# A minibinder against a cyanobacterial PIN domain protein

Target, a PIN domain-containing protein from Cyanophyceae: MLQKVIVDTSVLVASIDQSERHHTWVVQQLEQMEPPLLTCEAVISETWFLLGRVRGAREAFLPYLEQEQLQVVFSLESEIASVLALMKRYESVPASLADAELVRMAELYPRSSVFTLDSDFQIYRKYRDIPIPLIFPSV

Starting binder, 81 residues: SAEEEFLELAKILLRVAMKEFKDPELQEFLEKYRERLESEEDAERFLRAFREFLEGRDPRAQHFKAVAEALLARLRRRRAQ

Predicted complex (target, then binder):
């Protein structure tokens, strides 16, 4: 039974930055997952930006891209109306563009879970009212 | 209609941007267009100006720029048909 794993910025940063609170847990979870993990360009861009603050982190991220551990499977241009509707719905959170793209990906891949450290994903819903299955630390 | 949908999407983008960005210069820019966003032509004008205003800024601004570009590309394709 293969489930797709959608990954966000918080997980990618924590997987590389050893000072992150959940680093060990994230690495342990990743070891149990079958690549590729699904994501969007917004997440890759955010990750690259944030990793610039940590010495050597961008170099450690390159294998994720070069060895096809991540797959970009989302087209913002084709999904723009859905993404903007999600951003409007969750503007009080507020949802970022990346958050909205990941929620839309969860709708497009009904047998998926979102791997995140961001508790805001407990608020978001797919199809308006269905909780998104999450891979999220317990405490 | 396609024109009404385009206008509505531009309005959503403007509203979300106002909530996400706290920069006073960007807030002033957005308020200027908020009052004038009543037609497809207004929306196109806003999106072109917004795209340029966001040039060279941080990744969240670049994501909003990408949305503006996608909307403009969608408009251009419709007009080419």
């Amino acid at each position: 039974m293969l489930q797709k794993v959608i990954v966000d910025t918080s997980v990618l940063v924590a997987s590389i930055d050893q000072s992150e609170r959940h680093h060990t847990w994230v690495v342990q979870q990743l070891e149990q997952m079958e690549p590729p993990l699904l994501t969007c360009e917004a997440v890759i861009s955010e990750t690259w930006f944030l990793l610039g603050r940590v010495r050597g982190a961008r170099e450690a991220f390159l294998p994720y891209l070069e060895q096809e551990q991540l797959q970009v499977v989302f087209s913002l241009e084709s999904e723009i109306a859905s993404v903007l509707a999600l951003m409007k719905r969750y503007e009080s959170v507020p949802a970022s563009l990346a958050d909205a793209e990941l929620v839309r990906m969860a709708e497009l891949y009904p047998r998926s879970s979102v791997f995140t450290l961001d508790s805001d994903f407990q608020i978001y819903r797919k199809y308006r009212d269905i909780p998104i299955p999450l891979i999220f630390p317990s405490v | 209609s396609a024109e009404e949908e385009f206008l509505e999407l531009a309005k959503i983008l403007l509203r979300v941007a106002m909530k996400e960005f706290k920069d006073p210069e960007l807030q002033e820019f957005l308020e200027k267009y908020r009052e004038r966003l009543e037609s497809e032509e207004d929306a196109e004008r806003f999106l072109r100006a917004f795209r340029e205003f966001l040039e060279g800024r941080d990744p969240r601004a670049q994501h909003f720029k990408a949305v503006a570009e996608a909307l403009l590309a969608r408009l251009r394709r419709r007009r080419a048909q």

The site combined a hydrophobic patch on the target (L76, I80, A81, L84, M87, L97) with charged neighbours (E46, E77, K88, E91). The binder covered it with helices 1 and 4. All structures and outcomes here were computed by a structure prediction model, and none has been tested experimentally.

## The hydrophobic patch and its neighbours

The first mutant combined L9→D and H63→L. Binder L9 had rested against target A81 and L84, and H63 against A42, E46 and L97. The pair was predicted to destabilize the complex severely. No reliable pose emerged, perhaps because aspartate pays heavily to shed water beside nonpolar residues, while leucine offers E46 no polar partner.

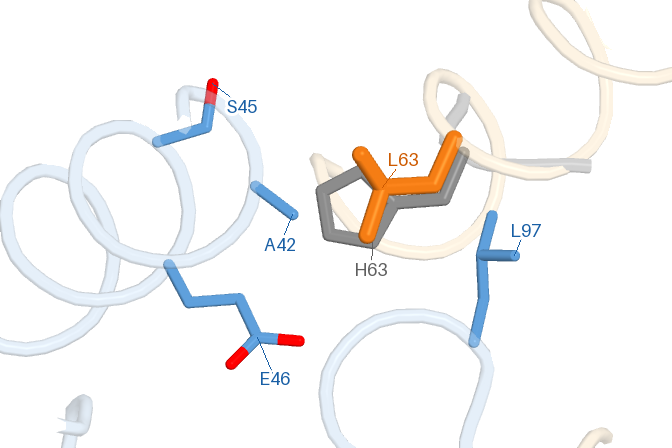
H63→L near target A42, E46 and L97, with the old side chain in gray, the new one in orange and target residues in blue. Only one of the repeated predictions is pictured each time, with dashes for its possible hydrogen bonds; only those that persist from model to model count as bonds in the text.

Next came E20→I, at a residue that grazed target A95 and S96, with L71→F, which had touched I80. This mutant was far inferior by the score. The model could not place it convincingly; a rigid ring may have crowded I80, though neither mutation was tested alone.

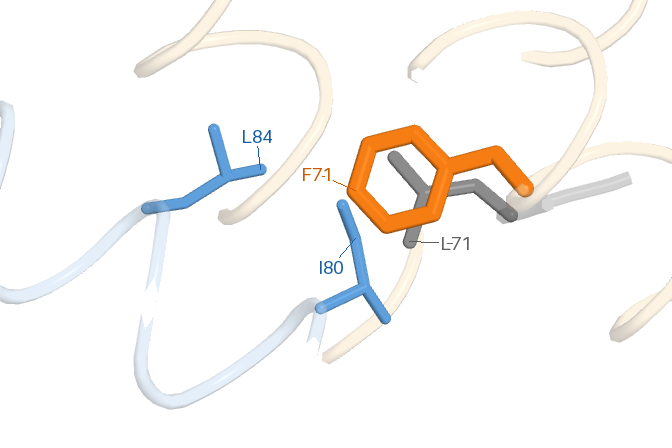
L71→F beside target I80 and L84.

I12→Y altered the contact with target L84 and K88, and came with H63→L again at the E46 edge. It underperformed badly in silico. Its docking was also uncertain, making H63→L a shared suspect, although tyrosine's bulk could have been responsible.

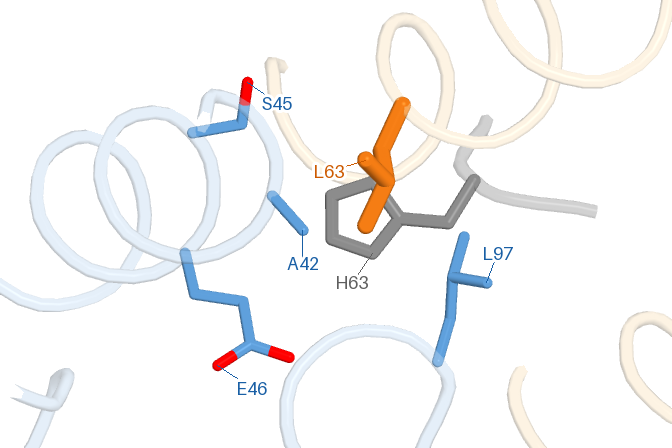
H63→L with target A42, S45, E46 and L97.

## The charged rim and the E46 edge

E8→K reversed a binder charge that only brushed target K88. The score was essentially unchanged. The lysine made no lasting contact, suggesting that this position mattered little in the starting pose.

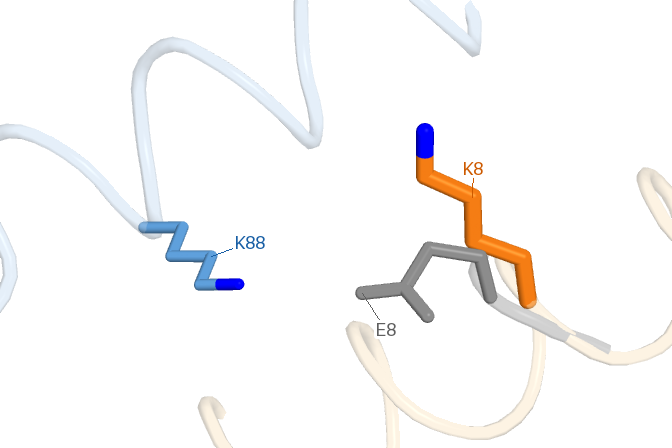
E8→K near target K88.

K19→E and R74→Q changed a lysine lying against target E91 and an arginine skimming I80 and A81. The mutant was inferior by the score. It lacked a dependable pose, plausibly because the new glutamate repelled E91.

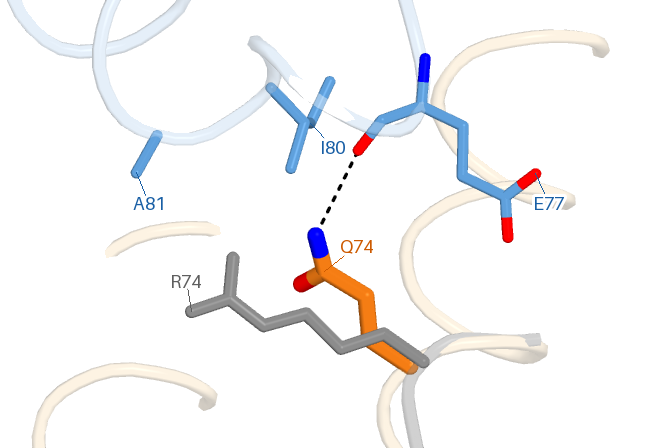
R74→Q near target E77, I80 and A81.

H63→N replaced the histidine touching target A42, E46 and L97, while R77→N replaced the binder's salt-bridge partner for target E77. Together they performed about as well as the start in silico. N63 reached only L97, N77 hydrogen-bonded to E77, and binder V67 lost L76. A neutral bond may have partly substituted for the salt bridge.

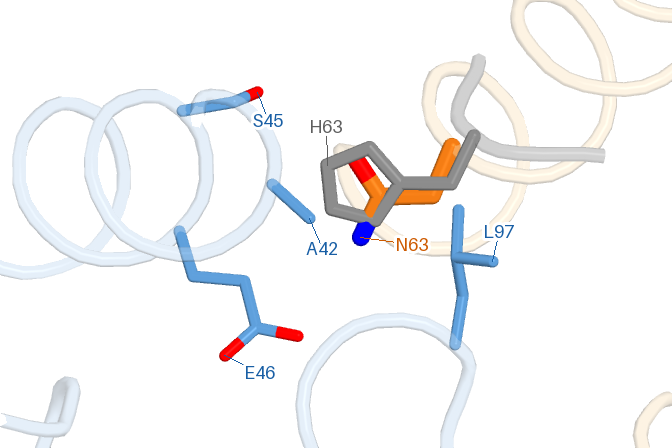
H63→N with target A42, S45, E46 and L97.

K19→Q, beside target E91, was paired with H63→R, beside A42, E46 and L97. Predicted stability hardly moved. Q19 hydrogen-bonded to the E91 backbone, and R63 kept A42 and L97 while forming a salt bridge with E46. The cost of immobilizing a long, charged side chain may have offset that gain.

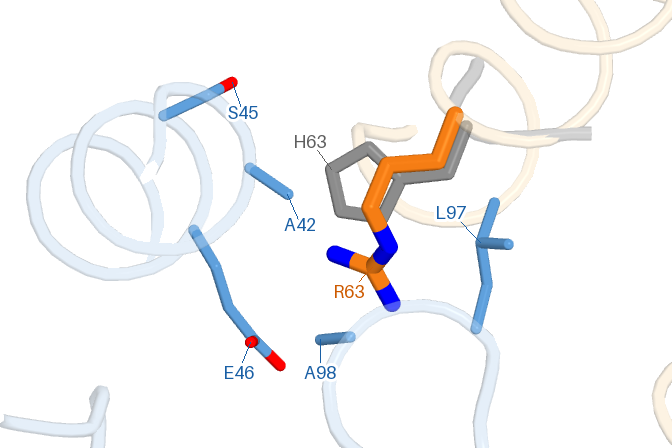
H63→R among target A42, E46, L97 and A98.

H63→Q was then made alone, at the same A42, E46 and L97 contact. It was predicted to stabilize the complex greatly and became the best design so far. Q63 lay against L97 and hydrogen-bonded to both E46 and the L97 backbone, while the L76 contact passed from binder V67 to A70. Glutamine probably had the right reach and polarity: asparagine is shorter, arginine longer, and leucine's side chain cannot hydrogen-bond.

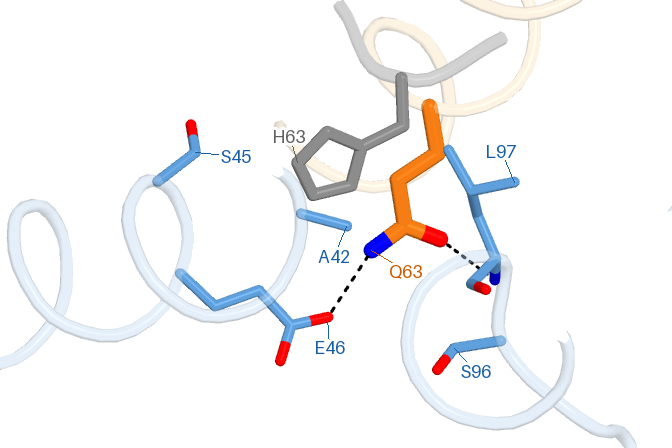
H63→Q among target A42, E46, S96 and L97.

On the Q63 design, E5→D changed a residue marginally touching target A81, and R15→I removed an arginine that paired with E91 but sat near the like-charged K88. The mutant underperformed in silico. D5 had no persistent contact and I15 only grazed E91, so losing the salt bridge likely outweighed any relief from repulsion.

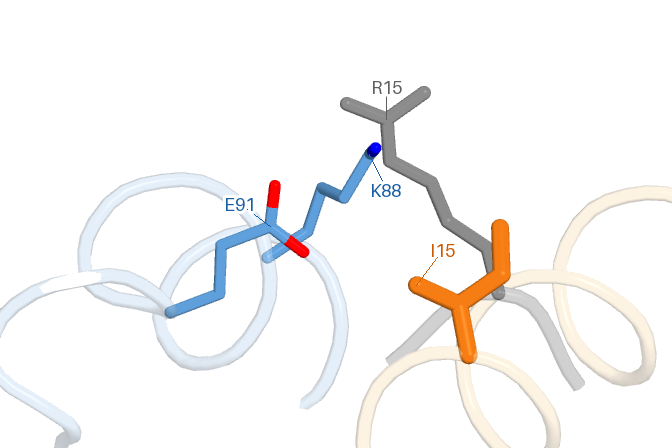
R15→I near target K88 and E91.

K19→N and F64→Y followed. Binder K19 now formed a salt bridge with target E91, and F64 leaned on M87. This pair was superior by the score, and both mutations were carried forward. N19 hydrogen-bonded to E91, and Y64 retained M87. A compact amide may suit the rim, or the added hydroxyl may have helped; the credit cannot be divided.

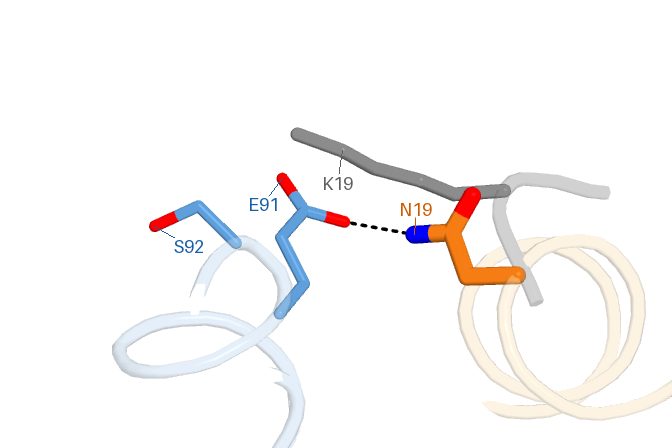
K19→N beside target E91 and S92.

## The centre of the site and its flanks

E8→Y, at the fringe near target K88, came with V67→W, which had nestled among I80, L84 and L97. The pair was predicted to destabilize the complex sharply. No trustworthy pose was found, most likely because tryptophan could not fit between the two proteins.

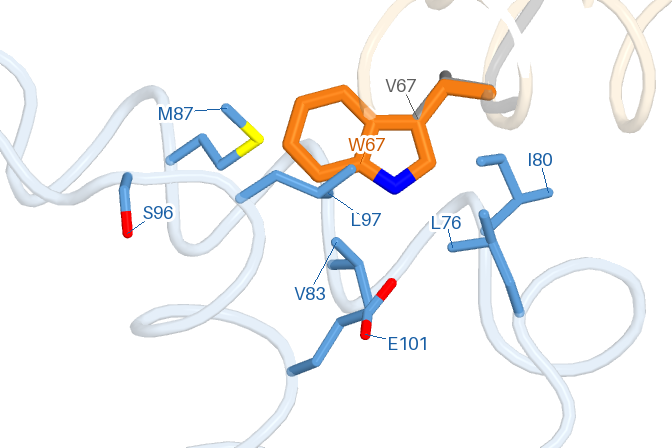
V67→W laid onto the earlier design's pose, among target L76, I80, M87 and L97.

E20→Y and Y64→K replaced a faint contact with target S96 and the ring against M87. By the score, this was far inferior to the best design so far. Y20 reached P94 and K64 still touched M87, while binder L71 gained L84 and A70 lost E77. Putting a charge beside methionine may have been costly, though Y20 could share the blame.

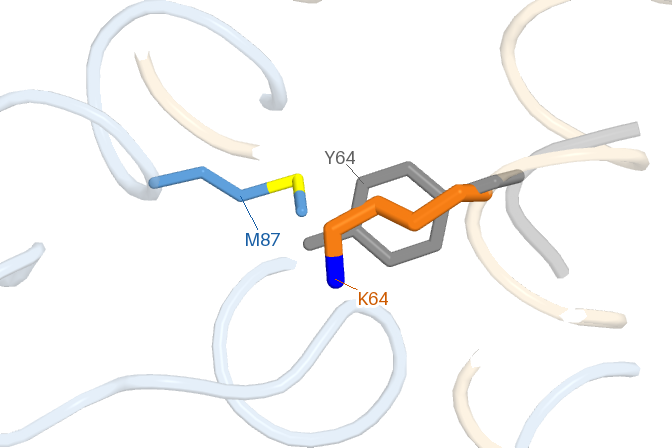
Y64→K beside target M87.

L13→V shortened a side chain touching target L84, and Q63→W replaced the glutamine that met A42 and L97 and bonded to E46. The mutant underperformed by a wide margin in silico. V13 kept L84, but W63 lay against E46 and L97 without the hydrogen bond, and the I80 contact shifted from binder R74 to A70. A bulky ring seemed a poor match for this polar edge.

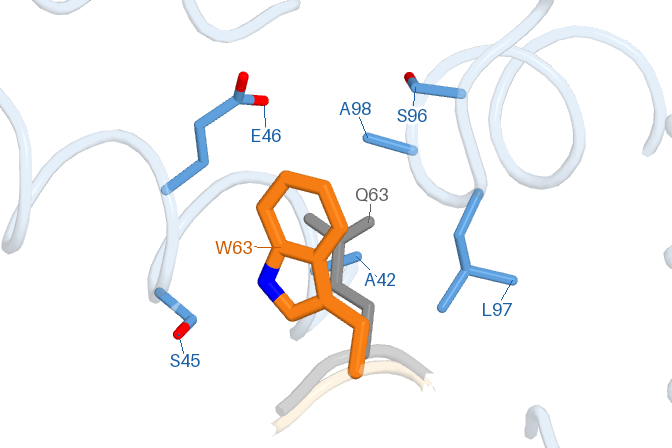
Q63→W among target A42, E46, L97 and A98.

Y64→N, on its own, removed the ring resting on target M87. It was predicted to destabilize the complex. N64 held no stable contact, and although binder L71 gained L84, the result suggested that position 64 benefits from an aromatic surface.

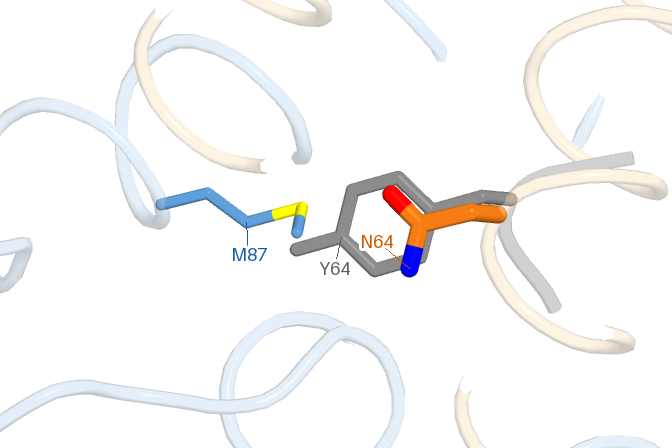
Y64→N near target M87.

L13→V, against target L84, returned with V67→A, which trimmed the contact with I80, L84 and L97. This mutant outperformed the best design so far in silico and replaced it. V13 kept L84, and A67 only lightly met L76, I80 and L97. Binder A70 gained I80, L71 gained L84 and E8 formed a salt bridge with K88, while Y64 lost M87 and R74 lost I80. The smaller side chains may have let the helices settle more snugly. Valine's presence here also pointed to W63 as the earlier problem.

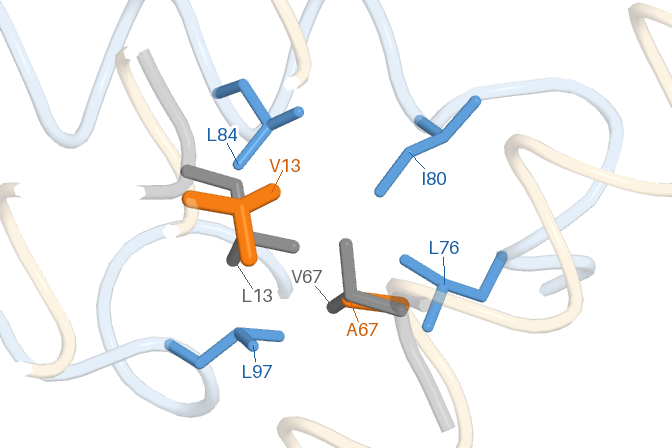
V67→A and L13→V with target L76, I80, L84 and L97.

L9→F enlarged the residue against target A81 and L84, and A70→L the one against L76, E77 and I80. The result was far inferior by the score, so neither was kept. F9 held the same partners, but L70 lost I80. Binder V13 lost L84, L71 lost I80 and A73 lost E77, although D58 gained F49. The extra bulk probably wedged the helices away from the patch.

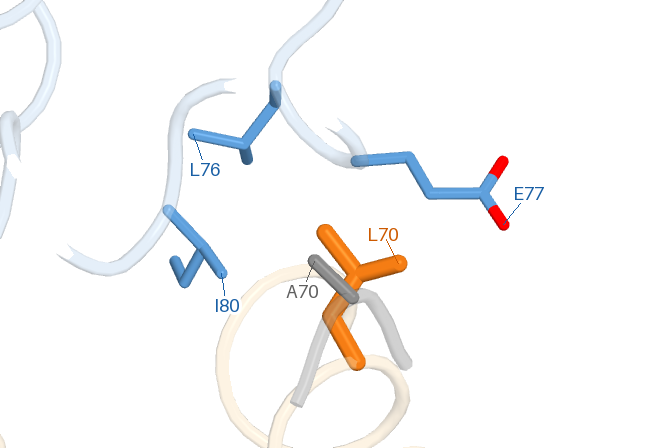
A70→L against target L76, E77 and I80.

## What this target wants

The overall best design carried L13→V, K19→N, H63→Q, F64→Y and V67→A. It was far superior to the start by the score, with a confidently predicted interface.

Final binder: SAEEEFLELAKIVLRVAMNEFKDPELQEFLEKYRERLESEEDAERFLRAFREFLEGRDPRAQQYKAAAEALLARLRRRRAQ

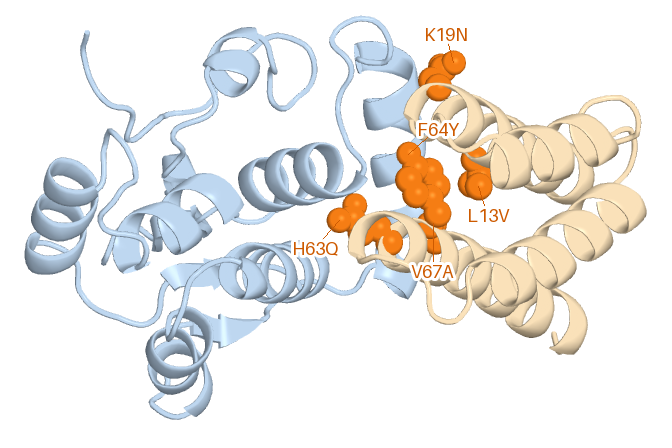
The final complex, with the target in pale blue, the binder in pale orange and side chains that differ from the start as orange spheres.

The predictions favor modest aliphatic side chains over the target's I80, L84 and M87 patch: binder L9, I12, V13, V16 and L71, with alanine at 67 and 70. Every mutant that introduced an aromatic at 9, 12, 67 or 71 fared much worse, though each carried a second mutation.

Glutamine at binder position 63 has the clearest support, although the final model showed it touching target A42 and L97 without the earlier hydrogen bonds. Position 64 favors an aromatic ring, which ended up against L97, and P59 covers target F49.

At the rim, the favored design pairs binder R15 with target E91, R77 with E77 and E8 with K88, and has a neutral amide at 19; positions 8 and 77 appeared more forgiving. The predictions argue against extra bulk in the centre, charges on the hydrophobic patch, an acid facing E91, and leucine or tryptophan beside E46.